# Substitutions in an antibody Fv against Na(+)-translocating NADH-quinone reductase subunit B

The target, subunit B from Gammaproteobacteria: MIKFLMSSIAKQPISIDKLEVQSFEMNVYLVKLHTLHSAGFVYDKNDRPMRFHNSQQVRDAFEQCDVKEAVMVHDSPYDEMVGNPNKAEQSTEMPFSMQQPY

The starting Fv: VH: EVQLVESGAEVKKPGSSVKVSCKASGGDFKYYAISWVRQAPGQGLEWMGRIIPFTEVTRYAQKFQGRVTITADESTSTAYMELSSLRSEDTAVYYCARSISDYSPFVLAYWGQGTTVTVSS VL: QSALTQPASVSGSLGQSVTISCTGTSSDIGGYDSVSWYQQHPGKAPNLMIYDSKRASGVSNRFSGSKSGNTASLTISGLQAEDEADYYCSSAANRKDLVFGGGTKLTVL

Modelled complex:
Amino acid sequence: MIKFLMSSIAKQPISIDKLEVQSFEMNVYLVKLHTLHSAGFVYDKNDRPMRFHNSQQVRDAFEQCDVKEAVMVHDSPYDEMVGNPNKAEQSTEMPFSMQQPY
Amino acid sequence: EVQLVESGAEVKKPGSSVKVSCKASGGDFKYYAISWVRQAPGQGLEWMGRIIPFTEVTRYAQKFQGRVTITADESTSTAYMELSSLRSEDTAVYYCARSISDYSPFVLAYWGQGTTVTVSS
Amino acid sequence: QSALTQPASVSGSLGQSVTISCTGTSSDIGGYDSVSWYQQHPGKAPNLMIYDSKRASGVSNRFSGSKSGNTASLTISGLQAEDEADYYCSSAANRKDLVFGGGTKLTVL
């Protein structure tokens, strides 16, 4: 995986095949991008994964990019409840709209 | 209390550029949109564009696309608007304004005092 | 471009009510759930009065906003001398750009 620098994307918008909004806890979202040959998380200028407070901040940040598909990603409730060691991380993907609600 | 303080008045010649600063205090700077709005003498309000500081994502009104550059510096809580290729019709008061929330950039709750820019020969 | 139409002026006497209209299209007022209203006294920065049908902090309950179809309205009841100012509506155009109305000068008689 590579690192996507948010300030670079802001200056020169890119084509994104899949945008994943990774929800870890209330008011903390990370973004993972898939482009034609690369995948990775979006980073701030301090070399840390960029933290978004809400989903609207994600929509605003990538508004100028060509986003072909977007999903919200959560941990599966079964993985938390069952504690199955033989399954890799199972994530529940739900459609995420890049359309502005305002 | 959120406060926005703009740089001082400017007198410019046609064809030059102006850069106005907007220093924010009294609140969180980086998550809220900063818009620039101008008002020519005797005229209405005109939105020029905005930046969201932490992502540095900008949007410009079509009229100003190619002439305006909006930037922000999180470390100093300061936004900047630079307008190039100045003409006499760019004579106006230039306001910075911060959005009321991090949900929507369209509601401008906090305004700078305005910076008068005069473009004359 | 301003897509929002306001009357150039309105007037009312002390203690009366006035309504200022702001008419747009389905791509701004009609398609956007909220409209904002700003008051501007001469030589001063604009001041947010109404957003999303809510009064901004510190704004008198004499000010109210409403929307029907492509038209938003600002109503000022119990007119006072200090209400004499310019008033601007604003909305999102195509959910992306901020647009202002042309402004309305309110004269208190």

Binder residues are labelled HC (heavy chain) or LC (light chain) and numbered sequentially along each chain. Every complex here is a model, and every binding outcome a prediction drawn from it.

## The site

At the start, CDR-H2 covers a largely nonpolar patch: HC Phe54 lies against target Met50, Phe52 and Gln57, while HC Thr55 and Val57 cover target Met6, Ala10 and Ala61. Nearby are the target's acidic Asp60 and Glu63 and its polar His53 and Asn54. CDR-H3 and the light chain meet the target's tail around Tyr102.

Each design is compared with the parent, the best sequence so far.

## Design 1: HC Phe106Leu, LC Ala92Pro

With HC Phe106Leu and LC Ala92Pro, computed binding goes up. In CDR-H3, leucine keeps phenylalanine's contact with target Tyr102, and in CDR-L3, proline reaches that ring where alanine has no stable contact. The added packing may explain the gain, though neither substitution is isolated. Both carry forward.

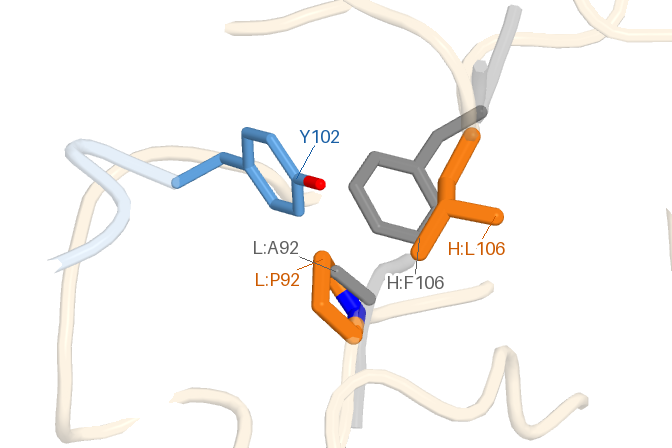
HC Phe106Leu and LC Ala92Pro beside target Tyr102, with old side chains gray, new ones orange and target residues blue. Only one of the repeated predictions is pictured each time, with dashes for its possible hydrogen bonds; a bond that most other predictions lack is treated as absent in the text.

## Design 2: HC Val57Thr, HC Tyr103Asn

HC Val57Thr with Tyr103Asn scores far below the parent. Threonine still meets target Ala10 and Ala61, but brings a hydroxyl to a nonpolar surface. Asparagine only grazes target Asn54 and Gln56, where tyrosine packs. Either could be costly, and neither is kept.

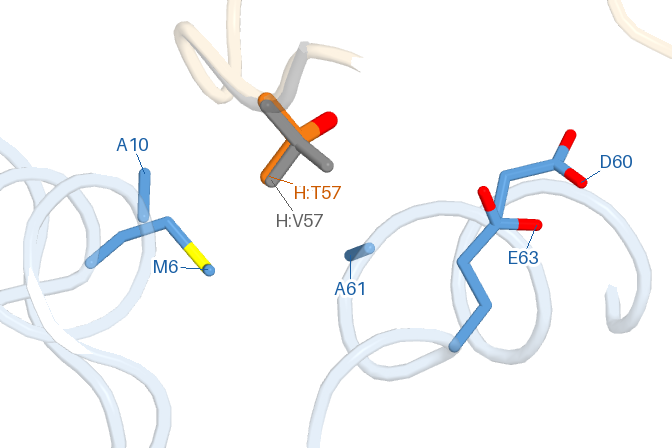
HC Val57Thr near target Met6, Ala10 and Ala61.

## Design 3: LC Tyr32Met, LC Ser34Ala

LC Tyr32Met and Ser34Ala leave predicted binding essentially unchanged. Both CDR-L1 positions largely release target Tyr102, while LC Arg95 gains packing against target Gln100, perhaps compensating. The parent stays.

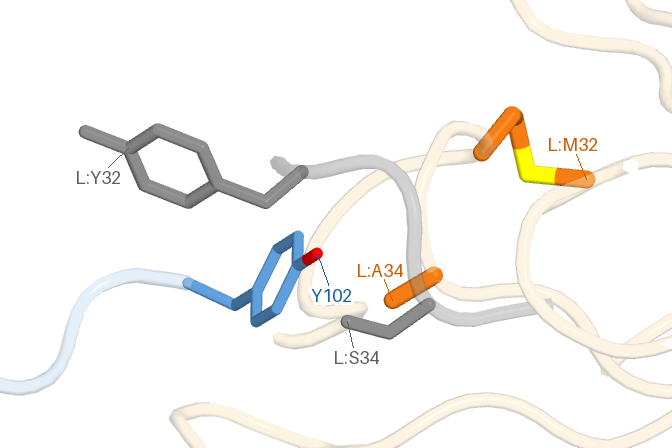
LC Tyr32Met and Ser34Ala near target Tyr102, with the old binder superimposed on the new pose.

## Design 4: HC Asp102Lys, HC Pro105Arg, LC Asp33Asn

Together, these substitutions reduce predicted binding. HC Arg105 trades proline's contact with target Tyr102 for a salt bridge to target Asp60, and LC Asn33 picks up that tyrosine. However, HC Lys102 loses aspartate's hydrogen bonds to target Asn54 and Gln57, and HC Tyr31 loses its bond to target His53. The losses seem to dominate, and the set is dropped.

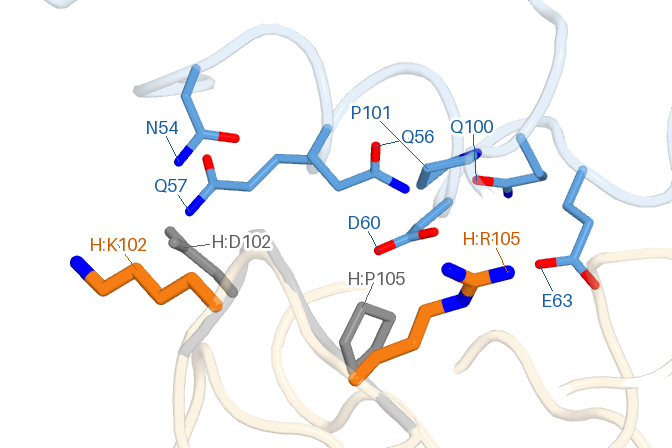
HC Pro105Arg and Asp102Lys with target Asn54, Gln57 and Asp60.

## Design 5: HC Pro105Lys

The HC Pro105Lys design is predicted to bind more tightly. This CDR-H3 position leaves target Tyr102 to lie against target Asp60 and form a salt bridge with it. A long, positively charged side chain apparently suits this acidic spot, and lysine joins the parent.

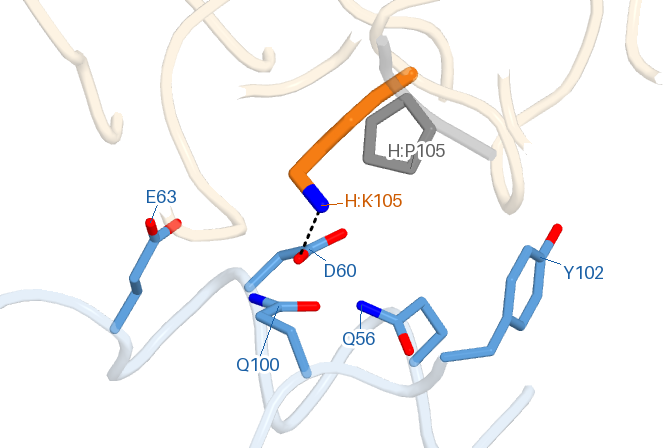
HC Pro105Lys among target Asp60, Glu63 and Tyr102.

## Design 6: HC Asp102Gln

Computed binding goes down with HC Asp102Gln. Glutamine keeps the hydrogen bond to target Gln57 but loses the one to Asn54, and HC Tyr31 leaves target His53. The longer, neutral side chain probably fits this polar stretch less well, so aspartate remains.

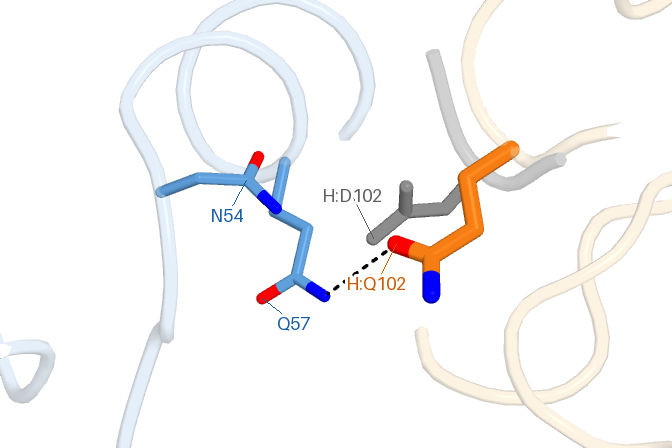
HC Asp102Gln beside target Asn54 and Gln57.

## Design 7: HC Asp102Glu, HC Leu106Trp

Pairing HC Asp102Glu with Leu106Trp reduces predicted binding. Glutamate preserves the charge and the hydrogen bonds to target Asn54 and Gln57. Tryptophan brushes target Gln100, whereas leucine now has no stable contact. These contacts do not explain the decline, and the parent stands.

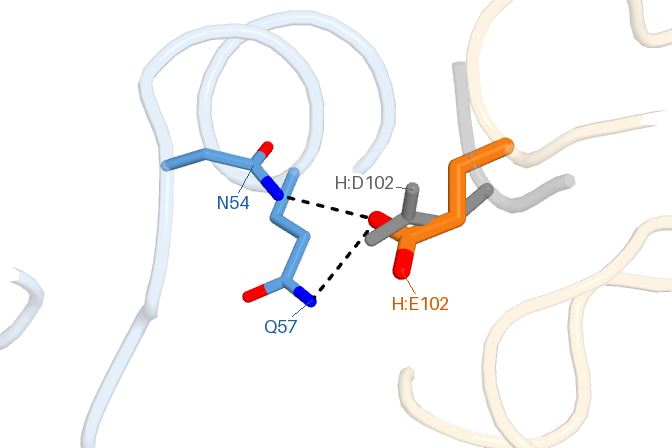
HC Asp102Glu beside target Asn54 and Gln57.

## Design 8: HC Leu106Trp, LC Ala93Ser

HC Leu106Trp with LC Ala93Ser scores above the parent and replaces it. The contacts offer no reason: neither position steadily touches the target before or after. Indeed, HC Tyr31 and Asp102 lose hydrogen bonds to target His53 and Gln57, respectively, and LC Tyr32 leaves target Tyr102. Since design 7 shares the tryptophan, glutamate is the likelier liability there.

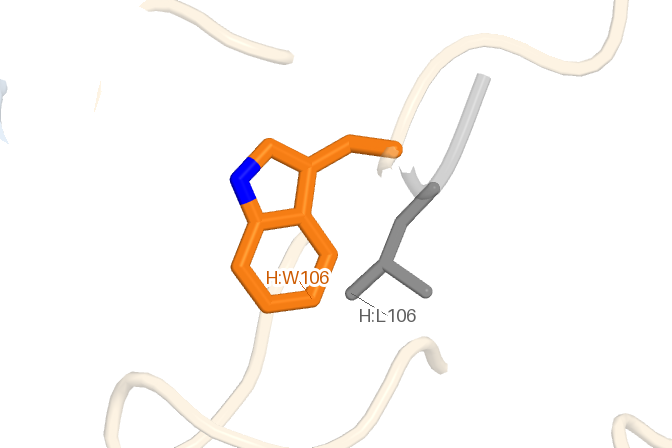
HC Leu106Trp, with no target residue near enough to draw.

## Design 9: HC Tyr31Asn, HC Arg50Tyr

Predicted binding is reduced by HC Tyr31Asn with Arg50Tyr. In CDR-H1, asparagine exchanges ring packing on target His53 for a hydrogen bond to target Gln57. In CDR-H2, neutral tyrosine cannot keep arginine's salt bridge to target Glu63. Either loss may matter, and the pair is discarded.

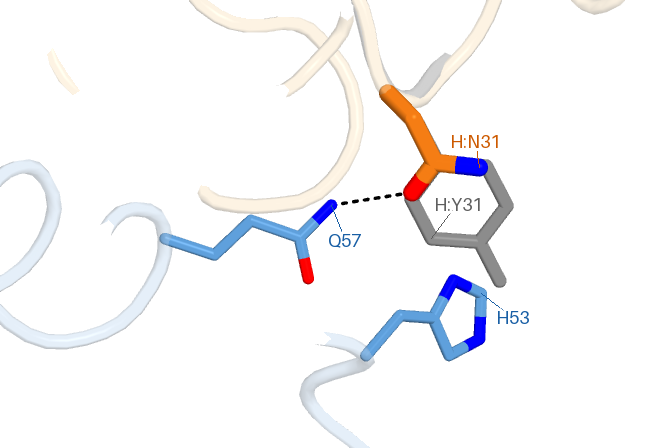
HC Tyr31Asn with target His53 and Gln57.

## Design 10: HC Ser101Asp, HC Tyr103Gly, LC Lys96Leu

This trio scores below the parent and is dropped. LC Leu96 packs against target Glu63, which lysine only skims, and HC Lys105 gains a salt bridge there. HC Gly103 removes a ring now in only light contact. HC Tyr31 regains its hydrogen bond, but HC Asp102 loses its bond to target Asn54. HC position 101 has no stable target contact either way, so any cost of its new charge would be indirect.

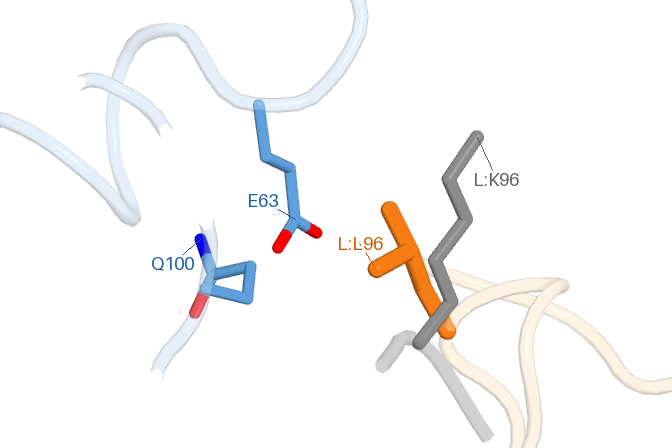
LC Lys96Leu near target Glu63 and Gln100.

## Design 11: HC Tyr31Phe, HC Tyr103Trp

Computed binding goes down sharply with HC Tyr31Phe and Tyr103Trp. Phenylalanine still rests on target His53, and tryptophan packs more fully than tyrosine against target Asn54 and Gln56, so the contacts leave the drop unexplained. The missing hydroxyl or the bulkier ring could be responsible. Neither substitution is retained.

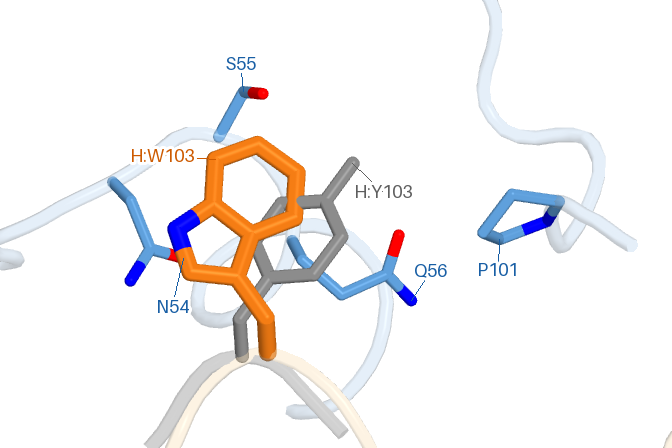
HC Tyr103Trp near target Asn54, Gln56 and Pro101.

## Design 12: HC Arg50Phe, HC Arg59Tyr

With HC Arg50Phe and Arg59Tyr, the Fv is predicted to bind more weakly. HC Tyr59 hydrogen-bonds to target Glu63 and packs against Gln64, both only brushed by arginine, but HC Phe50 forfeits the salt bridge to Glu63. As in design 9, losing that charge plausibly outweighs new hydrogen bonds. The parent stays.

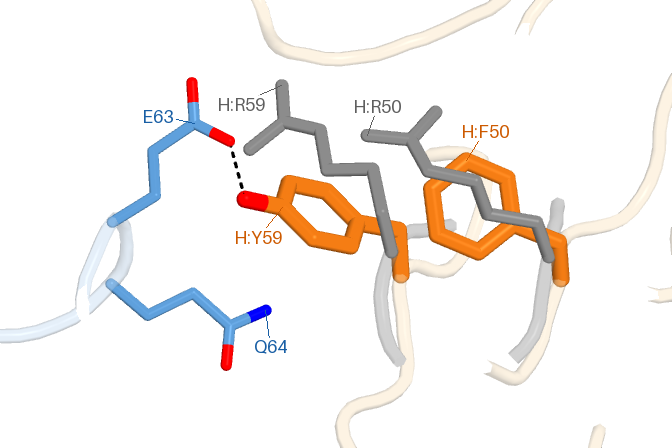
HC Arg59Tyr and Arg50Phe with target Glu63 and Gln64.

## Design 13: HC Tyr103Leu

HC Tyr103Leu scores about level with the parent and is not adopted. Leucine packs against target Asn54, which tyrosine only grazes, and the contacts lost in design 8 return. An aromatic ring seems dispensable here, and extra contacts need not improve the prediction.

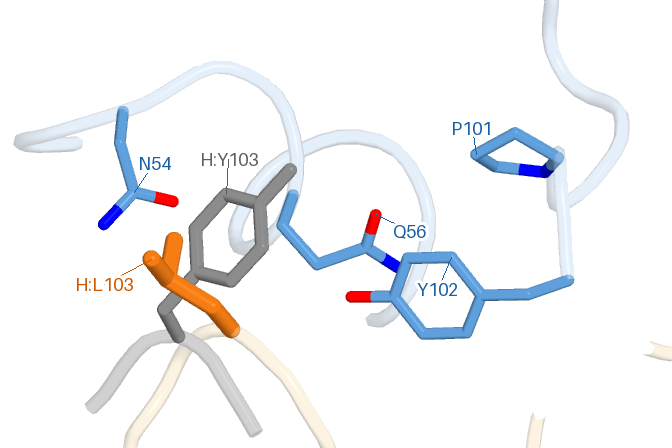
HC Tyr103Leu near target Asn54, Gln56 and Tyr102.

## Design 14: HC Ile52Val, HC Tyr103Gly, LC Lys96Leu

Predicted binding is improved by these substitutions, and all carry forward. The shorter HC Val52 gives up isoleucine's contact with target Asp60, and HC Gly103 hardly meets the target. LC Leu96 packs against target Glu63 and Gln100, while that glutamate also gains packing from HC Val57 and a salt bridge from HC Lys105.

Design 10 shares the glycine and leucine, so the difference lies in adding HC Val52, keeping HC Ser101, or both.

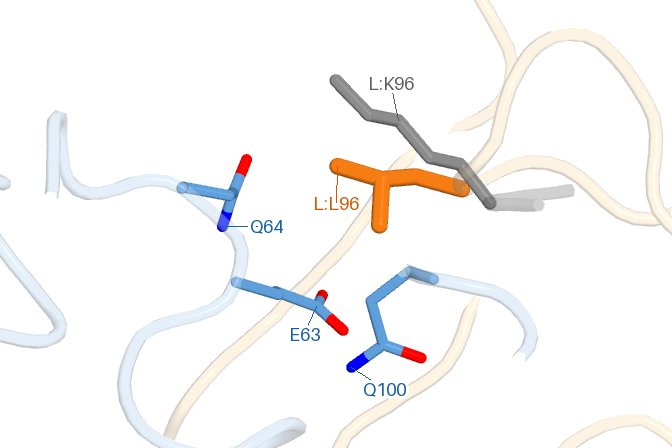
LC Lys96Leu among target Glu63, Gln64 and Gln100.

## Design 15: HC Tyr31His, HC Thr55Tyr

HC Tyr31His with Thr55Tyr greatly reduces predicted binding. Histidine loses tyrosine's packing and hydrogen bond with target His53. HC Tyr55 spreads onto target Met50, Phe52 and Gln57, while HC Phe54 loses hold of Phe52 and Gln57, suggesting that the rings compete for space. HC Lys105 also stops packing against target Asp60. Both substitutions are discarded.

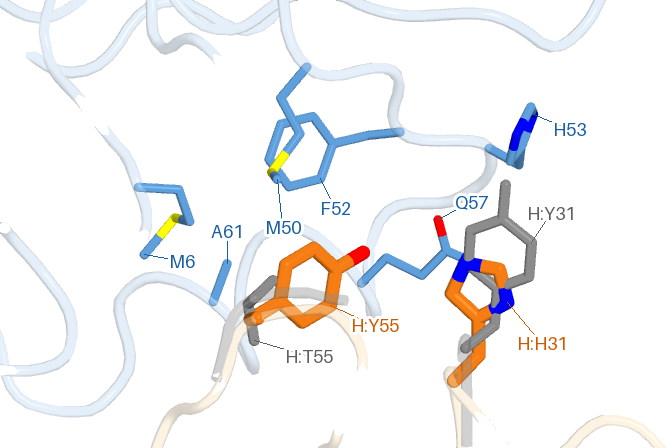
HC Thr55Tyr and Tyr31His with target Met50, Phe52, His53 and Gln57.

## The resulting Fv

Design 14 is the best overall, scoring far above the start with a confidently modelled interface. It carries HC Ile52Val, Tyr103Gly, Pro105Lys and Phe106Trp, plus LC Ala92Pro, Ala93Ser and Lys96Leu.

Its sequence: VH: EVQLVESGAEVKKPGSSVKVSCKASGGDFKYYAISWVRQAPGQGLEWMGRIVPFTEVTRYAQKFQGRVTITADESTSTAYMELSSLRSEDTAVYYCARSISDGSKWVLAYWGQGTTVTVSS VL: QSALTQPASVSGSLGQSVTISCTGTSSDIGGYDSVSWYQQHPGKAPNLMIYDSKRASGVSNRFSGSKSGNTASLTISGLQAEDEADYYCSSPSNRLDLVFGGGTKLTVL

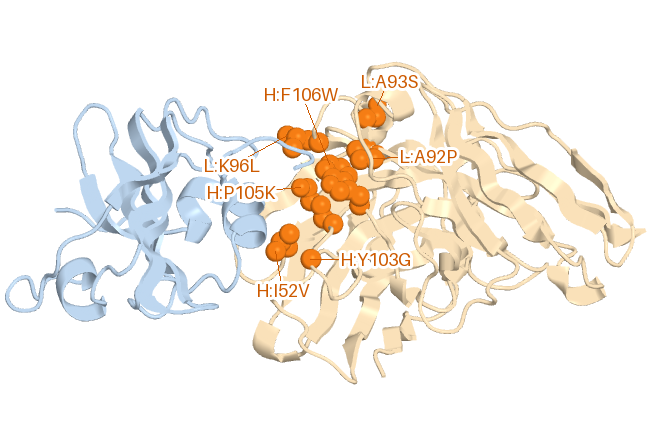
The final complex, with the target pale blue, the binder pale orange and side chains that differ from the start as orange spheres.

## What this target wants

The predictions favor positive charge facing target Asp60 and Glu63, supplied by HC Arg50 and by HC Lys105, the only substitution shown to help alone. On the nonpolar patch, they favor aromatic HC Phe54 beside compact Thr55 and hydrophobic Val57. HC Tyr31 offers target His53 both a ring and a hydrogen bond. The links from HC Glu56 to target Lys45 and from HC Thr58 to target Gln64 persist but are untested.

At the target's tail, HC Trp106, LC Tyr32 and LC Pro92 end up placing rings against Pro101, while LC Arg95 and Leu96 meet Gln100.

Aspartate is preferred at HC 102 in every comparison, although its hydrogen bonds are absent from the final model. HC 103 accepts leucine or, in suitable company, glycine. Judging from combined substitutions, the predictions argue against replacing HC Arg50 or Tyr31, adding polarity at HC 57, and adding bulk at HC 55 or 103.